User: How does a small protein grip a site made largely of β-strands, where backbone groups need hydrogen-bond partners and greasy side chains lie among charged ones? The target is a DUF7676 family protein from Mycobacteriales, and the binder is a 67-residue minibinder.

Target: MTVVFDPENYWNDMWFGLLIEGSALEVAAPNAPKKIGMYDGYITVDFGRWHFPLCIGEHTASGPELGRIRRCGRAELYRRIGRDDTVTSWGLRMFNGRDEQMLTIMLPPRSSPTPNS

Starting binder: GDREEVIARFAIEVDEDGNVVAEVDPDDDSITSVVPTADGDEATIEIEFTDPDTGELVIIRFRFRIN

This is the structural model for those sequences.
């Protein structure tokens, strides 16, 4: 089974979340990305109508300590299991330098993703 | 309600050249490889493990192309 987090080729299976205790924003990828770029350690995936910047690389503009705090330092691959013991989704959640949850990438369960191109 | 099960954990680092690198816990017997690469305008992290429920090989790719 192949699970692919590749927004250029598999965007229609992807959901993105900012998930905190008591609140969530979950958005489906609306189309293929118009642009993917990196600036000062932030990768930005730009779909046109909206984008997300994610600090995953070397971020130095605000000094080394804040750069370490903002940058993704840890990730977890997880799955959600319903009451009937079936897998209902897969997710990759990311955590910053203070171990606070950042972006989560979510996919429905499947044996093989379907390319969009 | 629903429950969550963590399958794999990764440390995410930036190396000397500014590349994003993932390191998996070596004690996780179900994870057989992590292959981080960066080449020109493409970055890829590929994770391979055996699904403990089905025995199937699972390949998870993170791929970003910078244009």
């Amino acid at each position: 089974m192949t699970v692919v987090f590749d927004p250029e080729n598999y965007w229609n299976d992807m959901w993105f979340g900012l998930l905190i205790e008591g609140s969530a924003l979950e958005v489906a990828a609306p189309n293929a990305p118009k642009k993917i770029g990196m600036y000062d350690g932030y990768i930005t995936v730009d779909f046109g109508r909206w984008h997300f910047p994610l600090c995953i690389g070397e971020h130095t503009a605000s000094g080394p300590e804040l750069g370490r705090i903002r940058r993704c330092g840890r990730a977890e691959l997880y799955r959600r299991i319903g009451r009937d013991d079936t897998v209902t989704s897969w997710g990759l959640r990311m955590f910053n330098g203070r171990d606070e949850q950042m972006l989560t990438i979510m996919l429905p369960p499947r044996s093989s993703p379907t390319p969009n191109s | 309600g629903d429950r969550e099960e963590v399958i794999a954990r990764f440390a995410i680092e930036v190396d000397e050249d500014g590349n994003v690198v993932a390191e998996v816990d070596p004690d996780d017997d179900s994870i057989t490889s992590v292959v981080p690469t960066a080449d020109g305008d493409e970055a890829t992290i590929e994770i391979e493990f055996t699904d403990p429920d089905t025995g199937e090989l699972v390949i998870i790719r993170f791929r970003f192309r910078i244009n």

Reply: It can pair its own strands with the target's. Here binder strand 1 runs along target G73 to I81, and strand 5 along the target's N-terminal strand, with hydrophobic packing and salt bridges adding to the backbone bonds. All these structures and binding effects come from computation, not experiment.

User: What does F10I+E13G+F62L do to the starting binder?

Reply: The modelled interface is about as good as before. In strand 1, I10 keeps its backbone bond and packing with target A75 but loses the phenyl ring's reach to L77 and L92. G13 gives up a marginal contact, and L62 in strand 5 only grazes target F5 and L92, where F62 packs. The starting binder remains the working design.

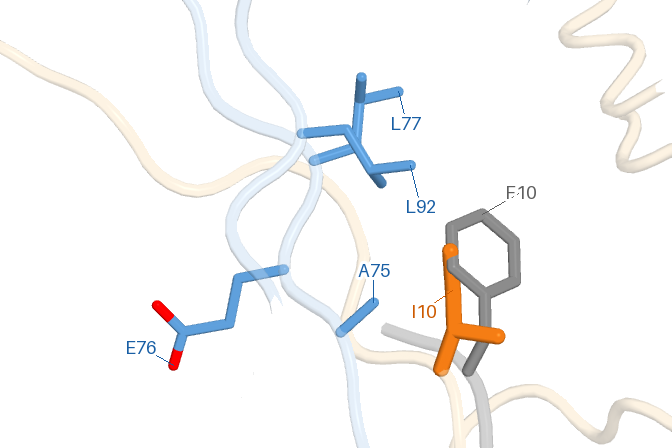
F10I is shown by target A75, L77 and L92, with the old side chain gray, the new one orange and target residues blue. Each close-up shows one of several predicted models, with close polar atoms joined by dashes; the text goes by what most predictions agree on, which may be fewer bonds.

User: And A11L+E13F?

Reply: Predicted affinity is essentially level, so neither is kept. In strand 1, L11 brushes target G73 just as alanine does, and F13 loses the glutamate's faint contact with target R71. The binder shifts, but neither larger side chain finds a surface to cover.

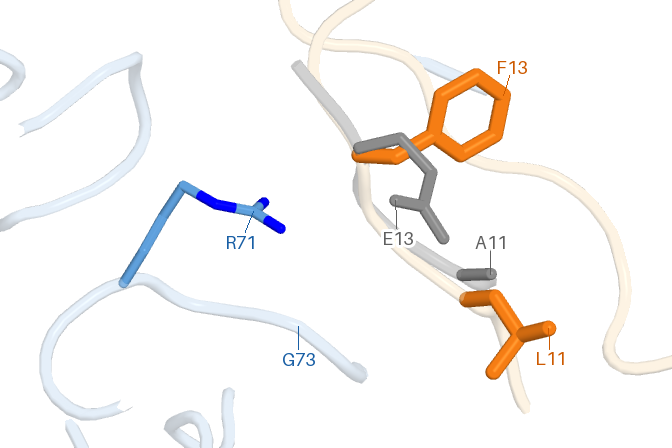
A11L and E13F appear with target R71 and G73.

User: How does E5F+G18I+E56Q fare?

Reply: It is inferior by the score and is dropped, with no reliable bound structure to inspect. Binder G18 and E56 hardly meet the target, whereas E5 in strand 1 packs against target R79 and I81 and forms a salt bridge with R79. Phenylalanine cannot pair with that charge, but any of the three mutations could be responsible.

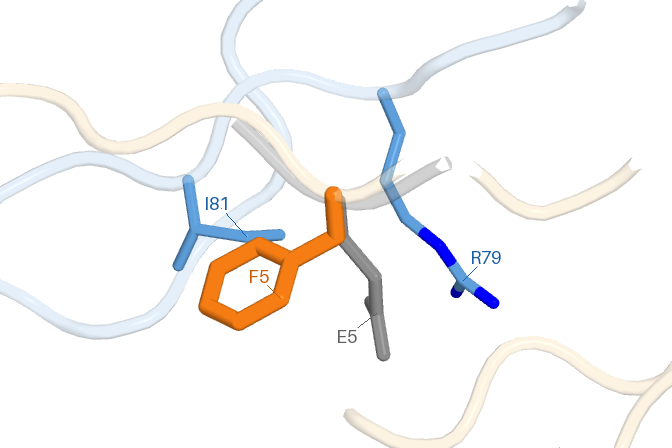
E5F is drawn beside target R79 and I81.

User: What about D53I+E56R+F62P?

Reply: The score hardly moves, and the working design stands. Binder loop residue 53 trades its salt bridge with target R79 for packing against it, while R56 stays peripheral. P62 loosens the packing on target F5 and L92, and binder R63 next door loses its backbone bond to F5, plausibly because proline disturbs strand pairing.

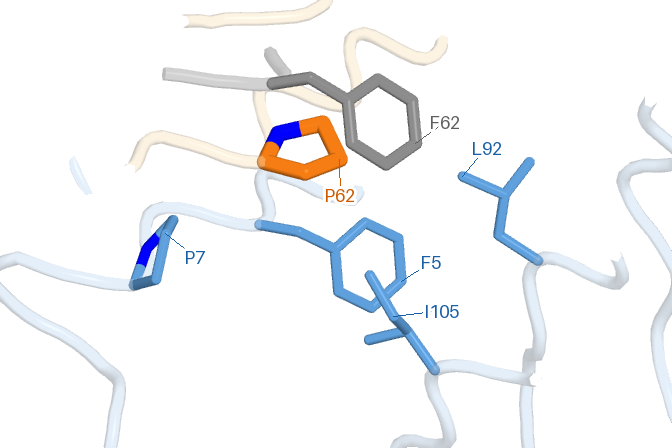
F62P is shown among target F5, P7, L92 and I105.

User: What happens with V14I+D53E+N67G?

Reply: Predicted affinity stays about the same, so nothing carries forward. I14 in strand 1 still packs on target G57 and R71, though no longer on E58. E53 loses the salt bridge to target R79, and terminal G67 the backbone bond to target I36, suggesting that both links are dispensable.

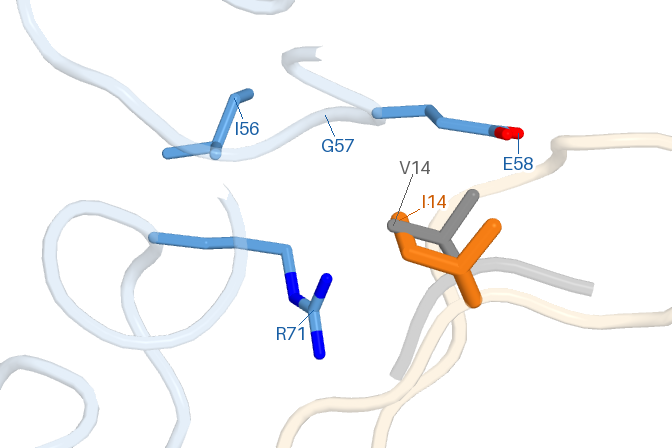
V14I appears near target I56, G57, E58 and R71.

User: And V6A+F49I?

Reply: The modelled interface deteriorates, leaving no trustworthy pose, and the pair is discarded. In the working design, V6 in strand 1 rests against target E76, and F49 in strand 4 covers target L77 and W90. Both replacements are smaller, and alanine favors strands less than valine, so poorer packing or a weaker strand could be at fault.

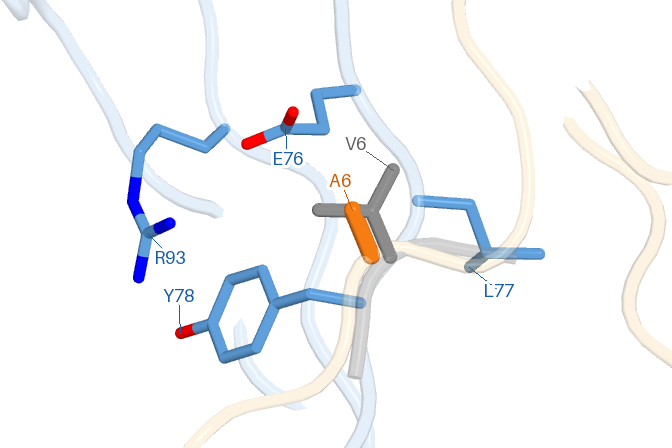
V6A is drawn with target E76, L77, Y78 and R93.

User: How about V6Q+F10L?

Reply: Predicted affinity is lower, and this variant is set aside too. The binder cannot be placed with confidence, so only the old contacts are known: V6 on target E76, and F10 on target A75, L77 and L92. Unlike the isoleucine tolerated at position 10, neither newcomer is β-branched, which may matter for holding strand 1 extended.

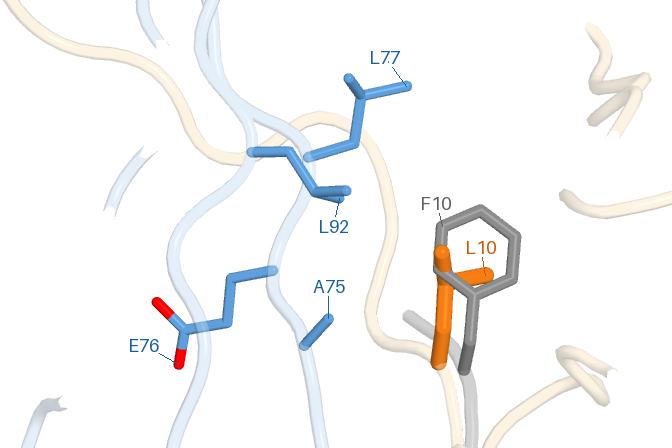
F10L is shown beside target A75, E76, L77 and L92.

User: What comes of F10I+I66V?

Reply: The modelled interface neither improves nor deteriorates appreciably, and the working design is unchanged. I10 again holds target A75 while letting go of L77 and L92. In the binder's C-terminal loop, V66 packs on target M38, which isoleucine only skims. The ring at position 10 appears replaceable.

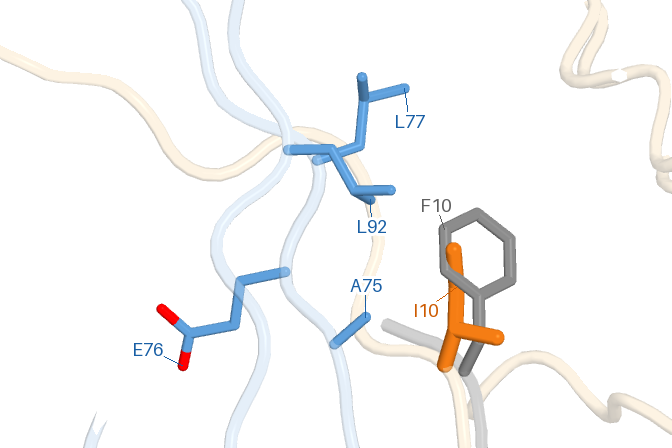
F10I appears with target A75, E76, L77 and L92.

User: And V6T+F49H?

Reply: This pair scores about the same and is not adopted. T6 only grazes target E76, and H49 makes no lasting contact in place of the packing on target L77 and W90. Those contacts therefore seem inessential. Threonine retains valine's branching and histidine a flat ring, so these positions may matter more for the binder's own shape.

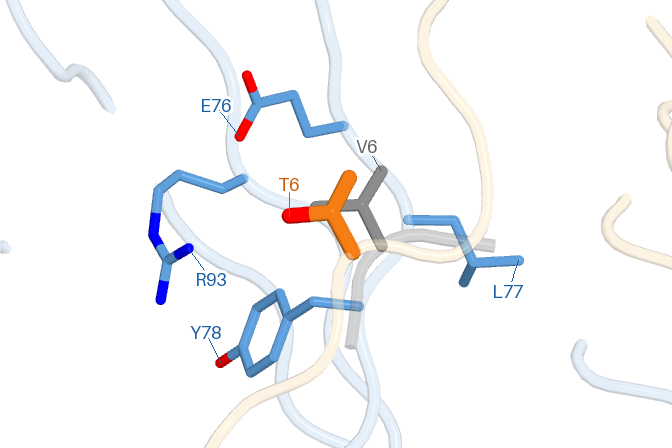
V6T is drawn near target E76, L77, Y78 and R93.

User: What does E5Q+I59Q do?

Reply: It leaves predicted affinity about level, so it is not kept. Q5 preserves the backbone bond to target R79 and the packing on R79 and I81, with a hydrogen bond replacing the salt bridge. Charge at position 5 thus looks optional. In strand 5, Q59 stays paired with target V3 but releases M1.

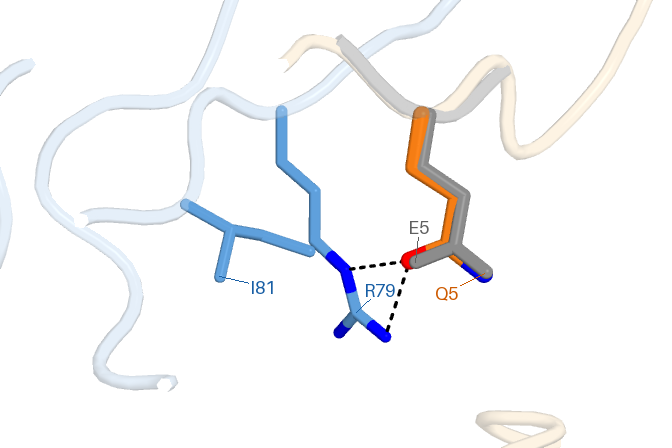
E5Q is shown with target R79 and I81.

User: What about R3Q+R9Y+F64L?

Reply: By the score it is inferior, and it is dropped without a dependable model of the complex. The mutations remove the charges that pair binder R3 with target D85 and binder R9 with target E76, along with the strand 5 ring that packs on target P7 and I43. The R9 bridge also vanishes in the tolerated F10I variants, so its loss alone is an unlikely explanation.

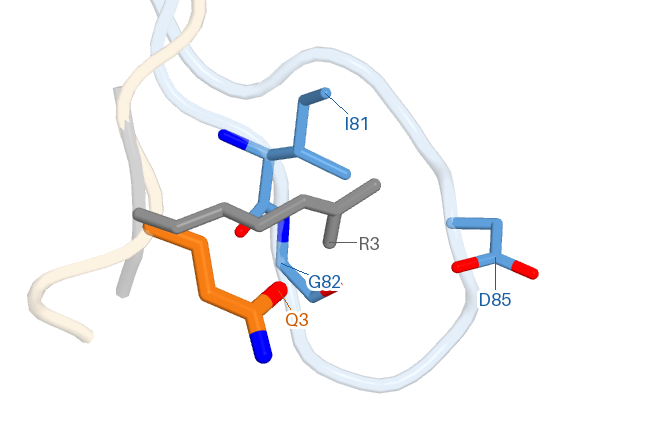
R3Q appears beside target I81, G82 and D85.

User: And F64W+I66G?

Reply: There is no real change in the score, and the working design stays. The larger W64 keeps target P7 and exchanges I43 for I36, V45 and I105, while G66 lies loosely by target P33 to K35. This hydrophobic region apparently has room for a bigger ring.

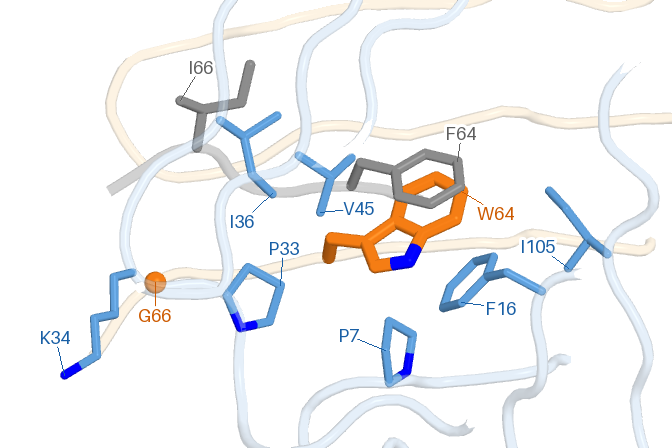
F64W and I66G are shown with target P7, F16, P33, K34, I36, V45 and I105, the old binder overlaid on the new pose.

User: How does A38I+F62L+I66V fare?

Reply: The modelled interface improves greatly, and this becomes the working design. In strand 3, I38 packs on target M38 and I43, where alanine has no steady contact. L62 keeps target F5 and trades L92 for I105 and L107. V66 settles against target K34 to I36, and the unchanged binder F64 now reaches target W11, M14 and F16.

The likely benefit is fuller burial of hydrophobic surface. F62L and I66V each bring no gain in earlier combinations, which points toward A38I or cooperation among the three, but no variant isolates it.

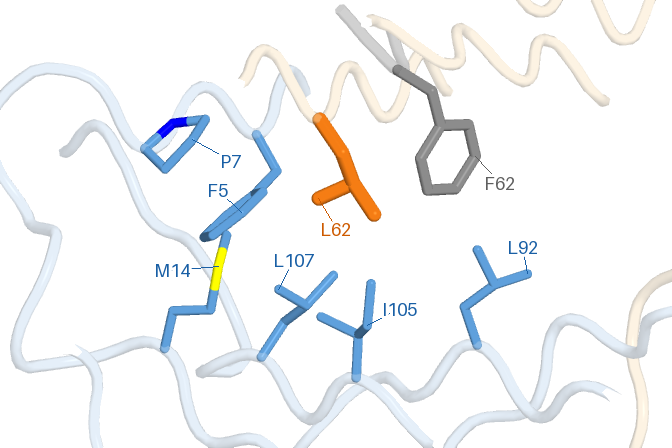
F62L is drawn among target F5, P7, M14, L92, I105 and L107.

User: From there, what does E13A+D41W+I59F do?

Reply: Predicted affinity is much lower, so the variant is rejected. Neither A13 nor the loop residue W41 holds a contact, where their predecessors brush target R71 and I36. F59 keeps target T2 and V3 but loses the backbone bond to F5. Binder I38 also comes off target M38 and I43, and L62 off L107, so disruption of the newly gained packing may explain the fall.

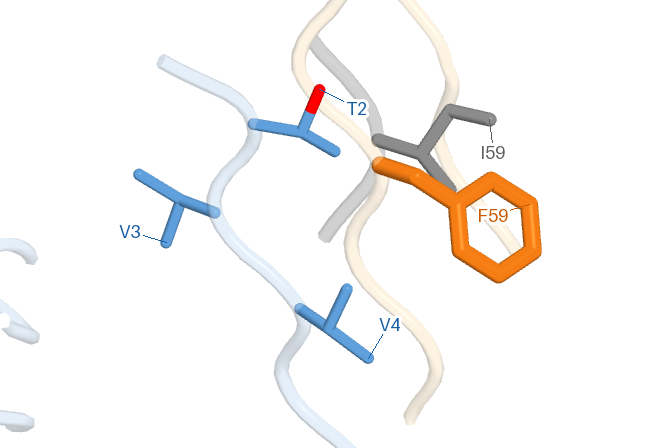
I59F appears with target T2, V3 and V4.

User: And I7N+F49I+D51E?

Reply: The modelled interface deteriorates sharply, no credible pose emerges, and the working design is retained. Beforehand, binder I7 packs on target L77 and R79, F49 on L77 and W90, and D51 in strand 4 pairs with R79. Polar asparagine would suit that greasy leucine poorly. F49I also features in an earlier setback, though never alone, so the blame cannot be divided.

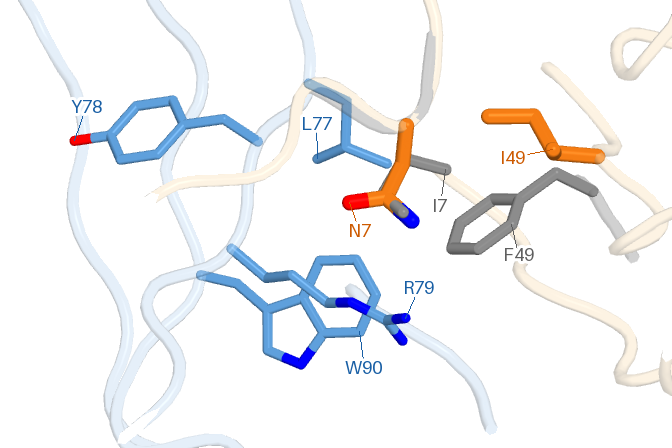
I7N and F49I are shown near target L77, Y78, R79 and W90.

User: What about A8I+I38D+F64Y?

Reply: It is far inferior by the score and goes no further. I8 in strand 1 adds packing on target L77, but D38 loses target M38 and I43, and Y64 loses the whole pocket of target W11, M14, F16, P33 and I105. A carboxylate and a hydroxyl are both costly to bury without partners, so either could unseat this part of the binder.

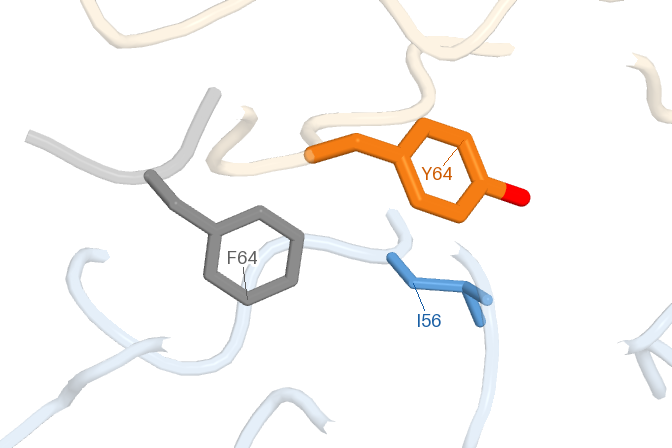
F64Y is drawn with target I56, the old binder overlaid on the new pose.

User: What happens with A11L+P36L?

Reply: Predicted affinity is higher, and both mutations join the working design. L11 still only brushes target G73, and L36 in strand 3 just reaches target I56, where proline has no steady contact. Binder F10 gains packing on target L77, but these small changes do not clearly explain the result. Since A11L brings no gain alongside E13F, replacing proline may help by regularizing strand 3, although that is untested.

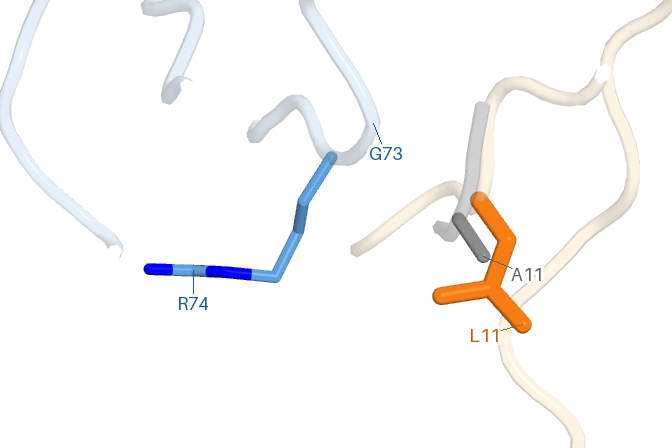
A11L appears beside target G73 and R74.

User: Which design is best overall?

Reply: The one carrying A11L+P36L+A38I+F62L+I66V, which is far superior to the start by the score and has a confidently predicted interface.

Final binder: GDREEVIARFLIEVDEDGNVVAEVDPDDDSITSVVLTIDGDEATIEIEFTDPDTGELVIIRLRFRVN

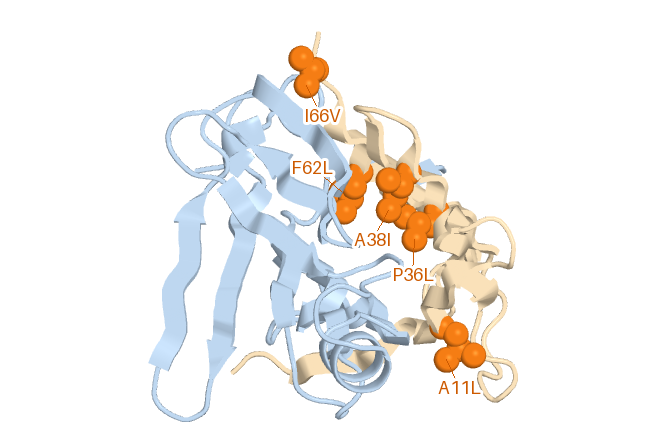
The whole final complex is shown with the target pale blue, the binder pale orange and side chains that differ from the start as orange spheres.

User: So what does this target want from a binder?

Reply: The predictions favor backbone pairing along both target strands, with hydrophobic side chains covering the surface between them. That means isoleucine at binder position 38 against target M38 and I43, leucine at 62 against target F5, I105 and L107, and a nonpolar ring at 64 by target W11, M14 and F16. Binder I7, F10, F49 and I60 cover target L77, although isoleucine at 10 and histidine at 49 are tolerated.

Around the rim, binder R3 meets target D85, and acidic residues face target R79, R80 and R93, though the salt bridges at binder positions 5 and 53 can be spared. The predictions also favor β-branching at 6 and leucine in place of proline at 36. They warn against polar groups at 7, 38 or 64, bulky aromatics at 5, 41 or 59, and isoleucine at 49, with each of these inferences resting on mutations made in combination.